# Mutating a minibinder against a bacterial polyketide cyclase

Our target was a bacterial polyketide cyclase.

Target sequence: MAILGDNEIISSREFDFPRESMFRAWTTPELLARWWGPNGFTNTIHECDVRPGGLWTFTMHGPDGTDYPNRVAFVEIVPDERIALDHLPPHEFRVTATFEDLGGRTRLTFRQQFKLAAEFEQMKAICAEANEQNLDRLGELLAE

Starting minibinder: SSKKAAKKFFRWIDKLAKKTIRKQFEEEGVDPKDYPKEMKKRRLAIYKLAEGYFGGFDLLKALQ

Predicted starting complex, target first:
């Protein structure tokens, strides 16, 4: 369920998987490529240096066959607990994923913070639903 | 398949864009006679932002 705050969107969800499985899906490039993006999108990773300051560059392949490059920087990586990343210009936002241990299950908090209020106001409905689609795809990946 | 997925994605974006714009019309008191022109203009602006956020989909081309 998504909650809207001051220039931010917060989604929370419980998964029947331990934090280690959740963290691995966020830090393994081959897994990231399988779940990152809204429904109908695939991606090809060019670079994925999973460490603070590392770059994650990839091409998103849209359902109409259009290709678009993306650049992300990892900001913070705390094993099994937290990952923060920055989507780089021209559309800047920070995603922070927090993994809370629920005794072998995980509560994921997915926080998207926008740099520009104008972009938040125009995109909040779309991004809130896109984030739910991302989390659906993550759950499907983990259940394999 | 990819054609079906593209139509579904476009319809999803367009639905949410129009919802956002209708709220703007109410908040700003836009004259109903201006709705068609303003809806077209504002939908294109949101599509341009959405293309930058998601990548890999040309929403502006889909409108033409």
């Amino acid at each position: 369920m998504a909650i809207l705050g001051d220039n931010e969107i917060i989604s929370s969800r419980e998964f029947d998987f331990p934090r280690e499985s959740m963290f691995r899906a966020w830090t393994t490039p081959e897994l990231l490529a399988r779940w990152w993006g809204p429904n109908g999108f695939t991606n090809t990773i060019h670079e994925c240096d999973v460490r603070p300051g590392g770059l994650w560059t990839f091409t998103m392949h849209g359902p109409d066959g259009t290709d678009y490059p993306n650049r992300v920087a990892f900001v913070e990586i705390v094993p099994d607990e937290r990952i923060a990343l920055d989507h780089l210009p021209p559309h800047e936002f920070r995603v922070t994923a927090t993994f809370e241990d629920l005794g072998g299950r995980t509560r994921l908090t997915f926080r998207q913070q926008f740099k520009l209020a104008a972009e938040f106001e125009q995109m909040k409905a779309i991004c809130a639903e896109a984030n739910e689609q991302n989390l659906d795809r993550l759950g499907e990946l983990l259940a394999e | 398949s990819s054609k079906k997925a593209a139509k579904k994605f476009f319809r999803w974006i367009d639905k949410l864009a129009k919802k956002t714009i209708r709220k703007q019309f109410e908040e700003e008191g836009v004259d109903p006679k201006d709705y068609p022109k303003e809806m077209k203009k504002r939908r294109l602006a949101i599509y341009k932002l959405a293309e930058g956020y998601f990548g890999g989909f040309d929403l502006l081309k889909a409108l033409q």

All structures and binding effects were predicted by computer, not measured.

## Step 1: Thr20Ile

We began in the binder's first helix with Thr20Ile. The threonine only grazed the target's Glu121, Gln122 and Ala125. Compared with the starting design, our reference, the mutation was predicted to be severely damaging. The binder could no longer be placed reliably. Perhaps this partly polar edge suited a small hydroxyl-bearing residue, though such light contacts hardly explained so large an effect.

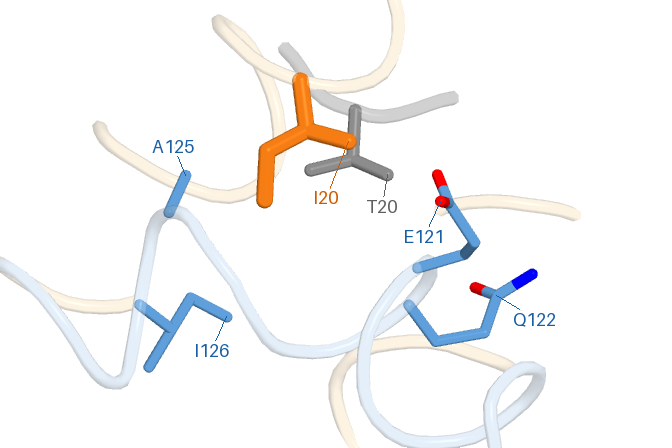
Thr20Ile near target Glu121, Gln122, Ala125 and Ile126, with the old side chain gray, the new one orange and target residues blue. Throughout, dashed lines are the polar contacts of just the one model drawn; the text goes by what most predictions agree on, which may be fewer bonds.

## Step 2: Leu16Lys

One turn earlier, Leu16Lys replaced a leucine that rested against the target's Ile126 and Glu129. The result was a large predicted loss. Lysine kept those neighbors and added Ala125, but formed no salt bridge with Glu129. It probably covered the hydrophobic Ile126 less well, with nothing to offset its charge.

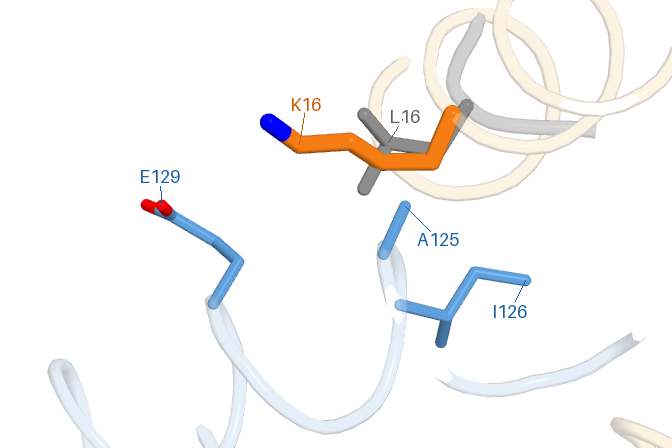
Leu16Lys with target Ala125, Ile126 and Glu129.

## Step 3: Ile13Val

The binder's Ile13 also leaned on target Ile126, and Ile13Val shortened it by one carbon. This was predicted to be tolerated, with no clear change, and the reference stayed. Valine only brushed Ile126, but its branched, nonpolar shape apparently sufficed.

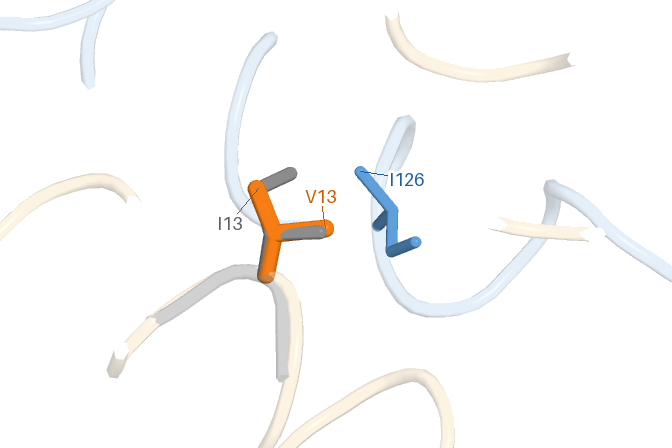
Ile13Val beside target Ile126.

## Step 4: Trp12Tyr

Next came Trp12Tyr. This first-helix tryptophan lay across the target's Ile126, Glu129, Ala130 and Gln133, and hydrogen-bonded to Glu129. The mutation was predicted to destabilize the complex strongly. Tyrosine touched only Glu129, without the hydrogen bond. Binder Phe9 shifted from target Pro63 to Gln133, and binder Gln24 lost its hydrogen bond to target Gln122. A single ring was probably too small for this surface.

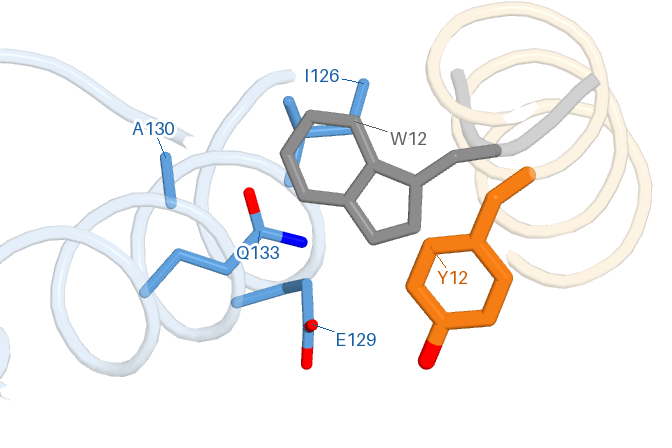
Trp12Tyr with target Ile126, Glu129, Ala130 and Gln133.

## Step 5: Ala50Asn

In the binder's second helix, Ala50Asn changed an alanine that sat against target Met123. It was expected to hurt badly. No dependable binding arrangement emerged, plausibly because a larger, polar amide did not fit a close hydrophobic contact.

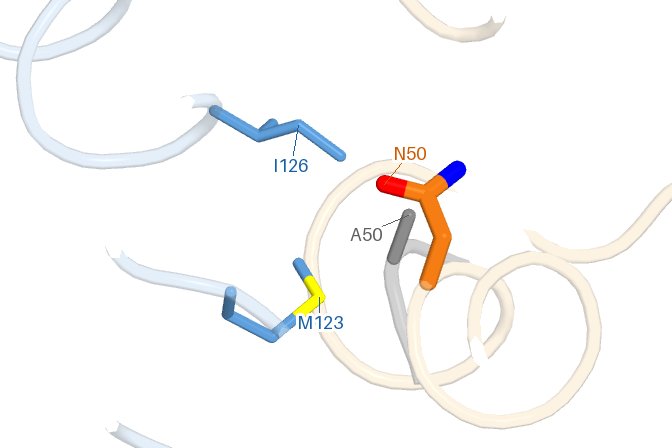
Ala50Asn near target Met123 and Ile126.

## Step 6: Phe57Ile

Phe57Ile took us to the loop after the second helix, where the binder's phenylalanine contacted target Phe41 and Asp64. Here was a clear predicted gain, and this design became the reference. Isoleucine kept both contacts and added Pro63, suggesting that a branched aliphatic chain fitted these target loops better than a flat ring.

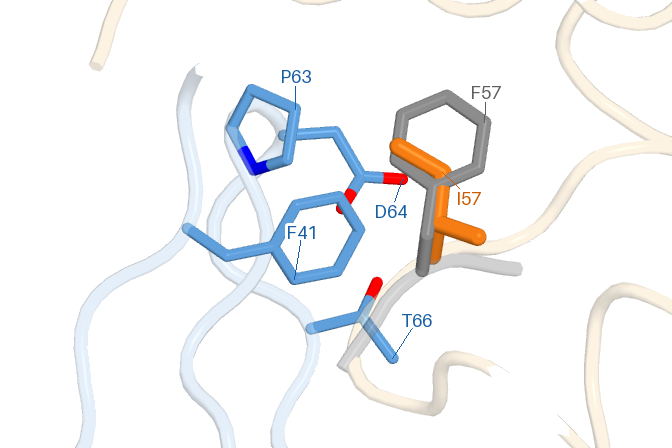
Phe57Ile with target Phe41, Pro63, Asp64 and Thr66.

## Step 7: Ile57Tyr

Ile57Tyr then replaced that isoleucine, nestled against the target's Phe41, Pro63 and Asp64. The complex was predicted to be greatly destabilized. Tyrosine retained only Asp64, and backbone hydrogen bonds vanished between binder Gly56 and target Gly62, and between binder Asp58 and target Asp64. The ring, with its added hydroxyl, may have pushed the loop out of position.

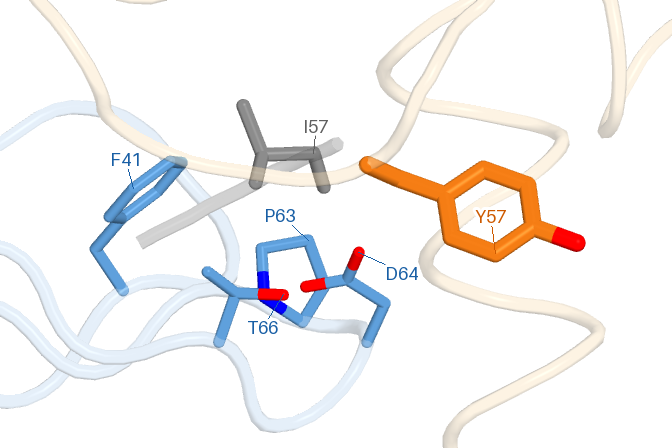
Ile57Tyr with target Phe41, Pro63, Asp64 and Thr66.

## Step 8: Tyr53Lys

Back in the second helix, we came to Tyr53Lys. The tyrosine sat among the target's His91, Phe93, Phe114, Glu119, Met123 and Cys127, hydrogen-bonding to Glu119. A large predicted loss followed, and the binder's placement became uncertain. Lysine could in principle pair with the glutamate, but it probably could not fill a pocket lined with rings and sulfur-containing side chains.

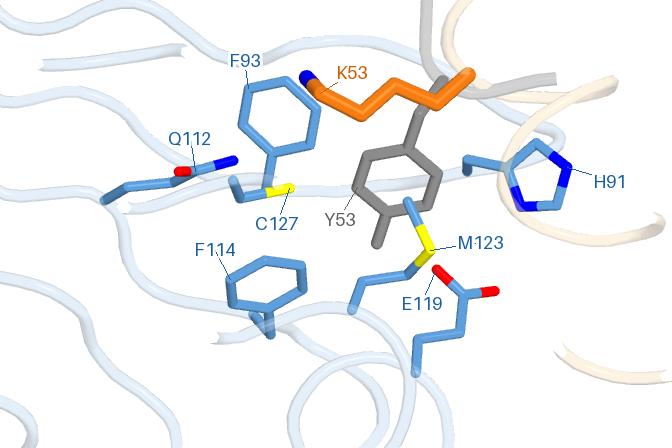
Tyr53Lys with target residues including His91, Phe93, Phe114, Glu119 and Met123.

## Step 9: Ile13Val

Ile13Val came up again, now alongside Ile57, trimming the side chain that met target Ile126. Once more the predicted effect was neutral, and Ile13 stayed. Valine's contact with Ile126 was faint, so the extra carbon seemed to contribute little.

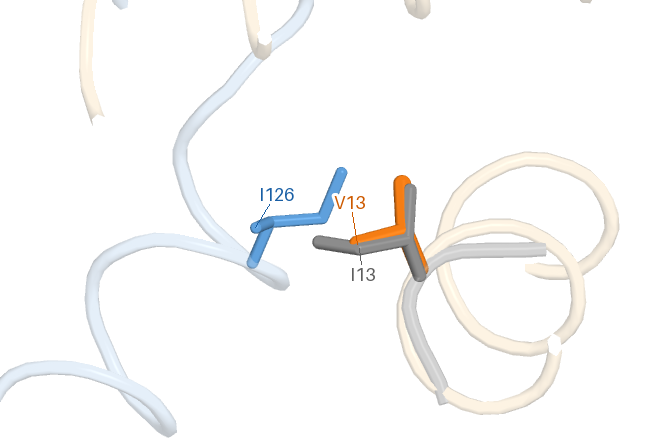
Ile13Val next to target Ile126.

## Step 10: Ala5Thr + Phe9Met + Asp58Arg

This step combined Ala5Thr + Phe9Met + Asp58Arg. In the first helix, Ala5 skimmed target Pro63, while Phe9 contacted Pro38, Phe41 and Pro63. The backbone of the binder's loop residue Asp58 hydrogen-bonded to target Asp64. The combination was predicted to be advantageous and became the reference.

Thr5 settled against target Pro63, and Met9 kept Phe41 and Pro63. Arg58 preserved the backbone bond, adding a salt bridge to Asp64 and a hydrogen bond to Thr66. Binder Leu16 reached target Ala125, although Ile57 lost Pro63, and the hydrogen bonds from Trp12 and Gly56 disappeared. Swapping a negative charge for a positive one near Asp64 made chemical sense, but no single mutation could be credited.

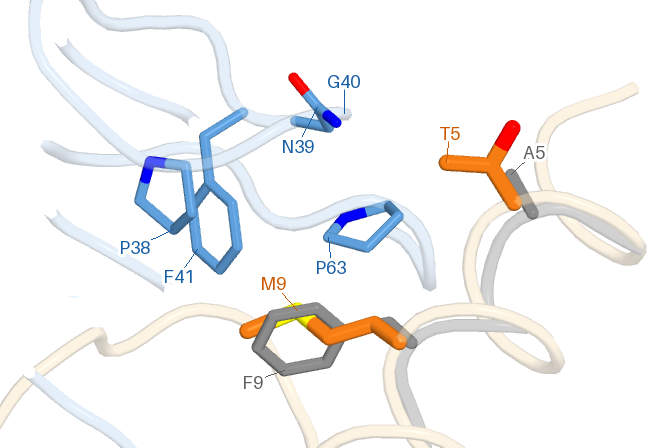
Phe9Met and Ala5Thr with target Pro38, Asn39, Gly40, Phe41 and Pro63.

## Step 11: Ile13Ser

Ile13Ser put a small polar residue where the binder's isoleucine met target Ile126. This was expected to hurt considerably. The model found no trustworthy pose. Since valine had been tolerated, nonpolar character probably mattered more here than exact length.

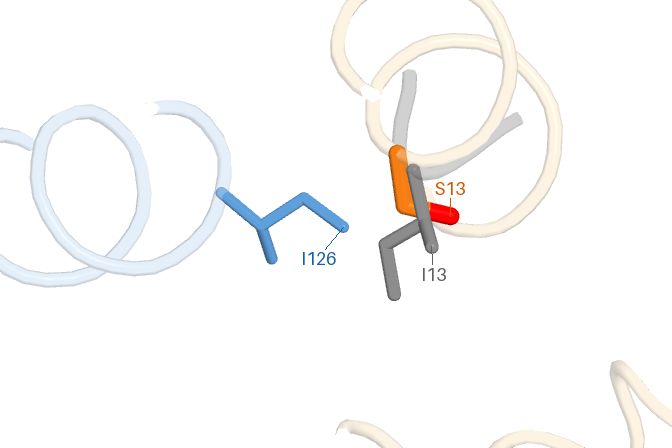
Ile13Ser beside target Ile126.

## Step 12: Ile46Arg + Leu49Phe + Gly55Val

Next was Ile46Arg + Leu49Phe + Gly55Val. In the second helix, Ile46 contacted target Gln122, and Leu49 contacted Glu119, Gln122 and Met123. The binder's loop residue Gly55 lay just within reach of target Phe41 and Tyr68. Together, the mutations were predicted to be highly damaging. The binder had no well-defined placement. Added bulk could have crowded the interface, or valine could have strained the loop, but the effects were inseparable.

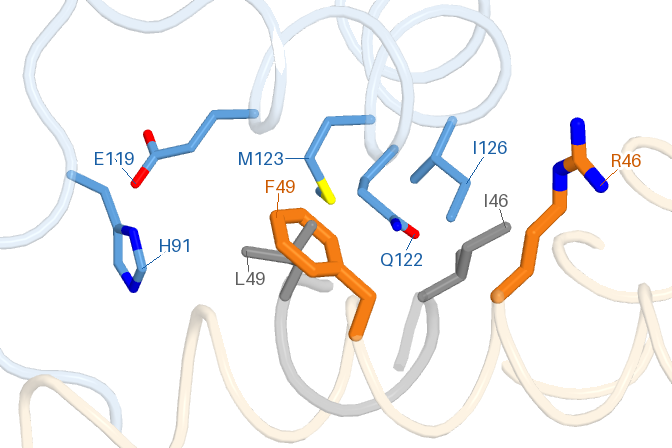
Leu49Phe and Ile46Arg with target His91, Glu119, Gln122, Met123 and Ile126.

## Step 13: Thr5Ile + Gln24Leu + Leu49Glu

Thr5Ile + Gln24Leu + Leu49Glu spanned both binder helices. Thr5 touched target Pro63, Gln24 hydrogen-bonded to Gln122, and Leu49 lay against Glu119, Gln122 and Met123. The set gave a large predicted loss, leaving no credible pose. Leucine could not make glutamine's side-chain hydrogen bond, and Glu49 may have repelled target Glu119, though neither explanation was tested alone.

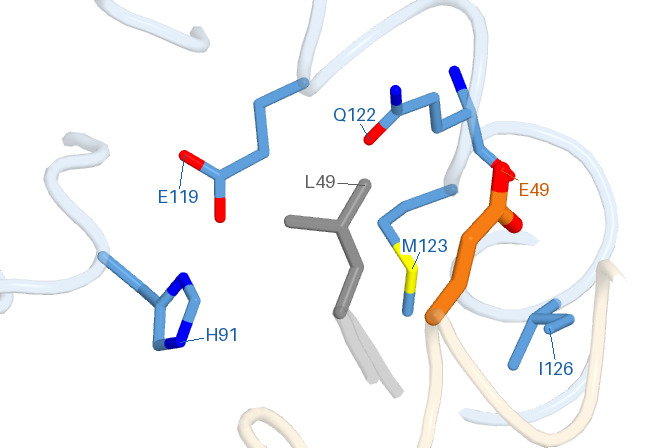
Leu49Glu with target His91, Glu119, Gln122, Met123 and Ile126.

## Step 14: Leu44Lys

Leu44Lys altered a second-helix residue with no lasting contact to the target. It was predicted to stabilize the complex, and we carried it forward in the new reference. Lysine made no steady contact either, so the contacts did not explain the gain. It may simply have suited the binder's own surface better.

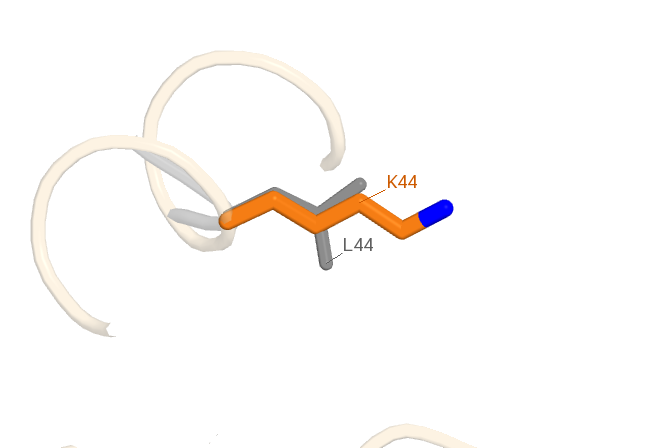
Leu44Lys, with no target residue close enough to be drawn.

## Step 15: Lys3Arg + Ala6Leu + Arg58Leu

Then came Lys3Arg + Ala6Leu + Arg58Leu. Near the binder's N-terminus, Lys3 grazed target Pro63, and Ala6 sat against Pro63 and Asp64. Arg58 bonded to Asp64 through its backbone, and both touched and hydrogen-bonded to Thr66. This trio was predicted to destabilize the complex substantially.

Arg3 made no steady contact, Leu6 kept only Pro63, and Leu58 merely brushed Thr66. Binder Glu51 gained target Tyr68, but Ile13 lost Ile126, and Ala50 and Phe54 lost Met123. Such distant changes suggested that the whole binder had shifted, without showing which mutation was responsible.

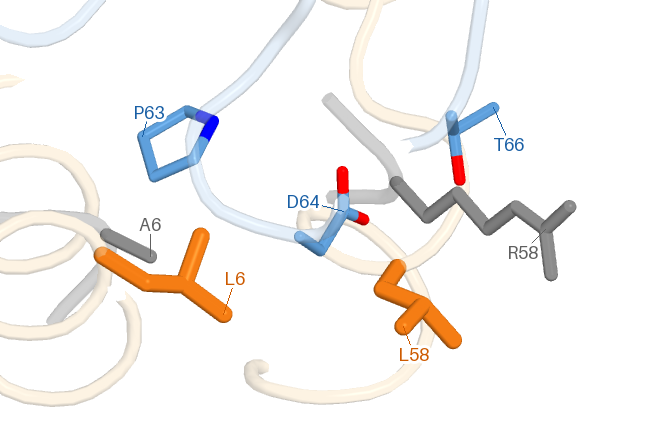
Ala6Leu and Arg58Leu with target Pro63, Asp64 and Thr66.

## Step 16: Ile57Val

Ile57Val shortened the binder's loop residue that rested on target Phe41 and Pro63. It was expected to hurt. Valine lost both contacts and only skimmed Thr66, while binder Phe54 lost target Met123 and Met9 picked up Pro63. The site seemed to need isoleucine's reach without an aromatic ring's bulk.

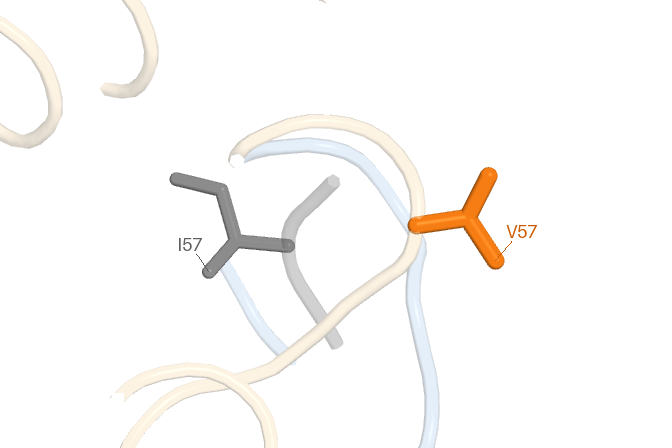
Ile57Val, with the old binder laid onto the new pose and no target residue close enough to be drawn.

## Step 17: Ala6Met

Ala6Met enlarged the first-helix alanine facing target Pro63 and Asp64. The outcome was a clear predicted loss. Methionine kept both contacts, and binder Met9 gained Pro63, so the contacts offered no obvious cause. Possibly a small residue let the helix sit more comfortably against the target's loop.

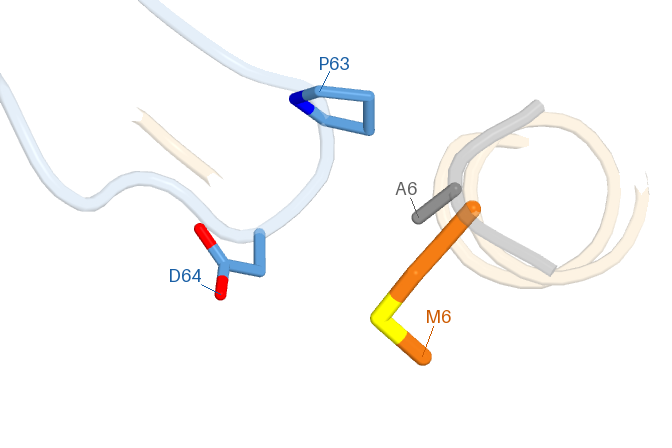
Ala6Met with target Pro63 and Asp64.

## Step 18: Trp12Phe

With Trp12Phe, we returned to the binder's tryptophan covering target Ile126, Glu129, Ala130 and Gln133. The mutation was predicted to be very damaging. Like tyrosine, phenylalanine touched only Glu129, and binder Gln24 again lost its bond to target Gln122. Tryptophan was not hydrogen-bonded to Glu129 in this reference, which pointed to the breadth of its ring as the likely advantage.

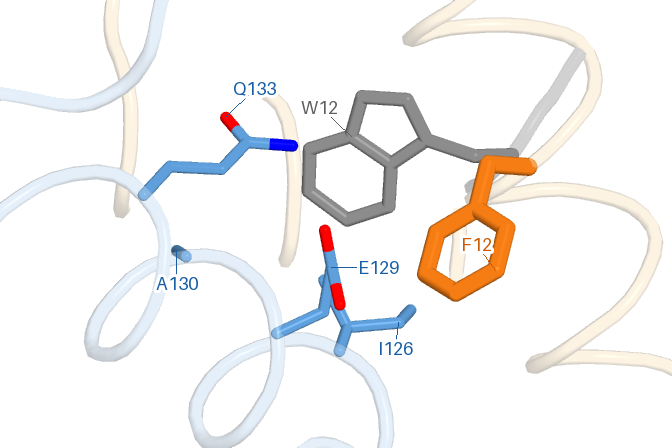
Trp12Phe with target Ile126, Glu129, Ala130 and Gln133.

## Step 19: Leu49Phe + Ala50Met + Phe54Ser

Leu49Phe + Ala50Met + Phe54Ser reworked the second helix. All three original residues touched target Met123, with Leu49 also meeting Glu119 and Gln122, and Phe54 meeting Phe41, Ile126 and Ala130. The predicted loss was large, and no reliable complex emerged. Crowding around Met123 and removal of the Phe54 ring were both plausible causes.

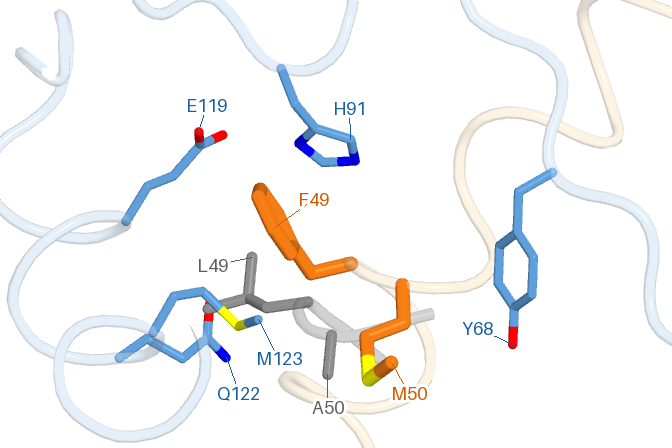
Leu49Phe and Ala50Met with target Tyr68, His91, Glu119, Gln122 and Met123.

## The resulting design

The best design was the reference from step 14, carrying Ala5Thr + Phe9Met + Leu44Lys + Phe57Ile + Asp58Arg. Its interface was modelled with confidence, and it represented a large predicted gain over the start.

Final sequence: SSKKTAKKMFRWIDKLAKKTIRKQFEEEGVDPKDYPKEMKKRRKAIYKLAEGYFGGIRLLKALQ

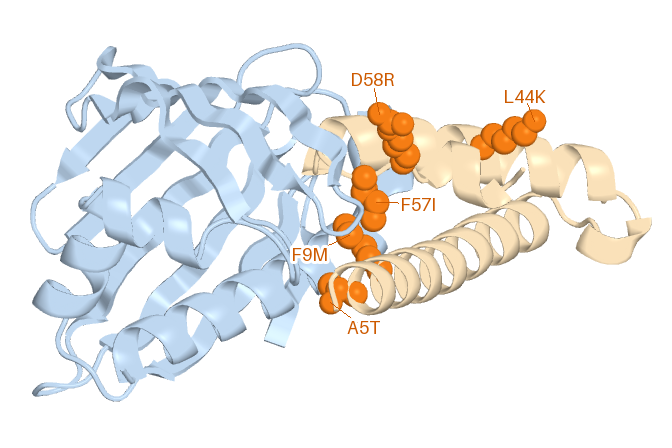
The final complex, with the target pale blue, the binder pale orange and side chains that differ from the start as orange spheres.

## What this target wants from a binder

The predictions favored nonpolar cover for the target helix bearing Met123 and Ile126. On the binder, that meant a broad tryptophan at 12, isoleucine or valine at 13, leucine at 16 and a small alanine at 50. Tyr53 filled the aromatic pocket and hydrogen-bonded to target Glu119. Binder Ile46, Leu49, Phe54 and the hydrogen-bonding Gln24 completed this face, though they were only mutated in groups.

Against the target's Phe41 and Pro63 loops, the predictions favored a small residue at binder position 6 and isoleucine at 57. Thr5, Met9 and Arg58 were favored as a set, with the arginine hydrogen-bonding to target Asp64 and Thr66. Away from the interface, lysine was preferred to leucine at 44.

The changes to avoid, by these predictions, were polar or charged replacements at binder positions 13, 16, 50 and 53, smaller rings at 12, extra bulk at 6, isoleucine in place of Thr20, and either an aromatic or a shorter side chain at 57.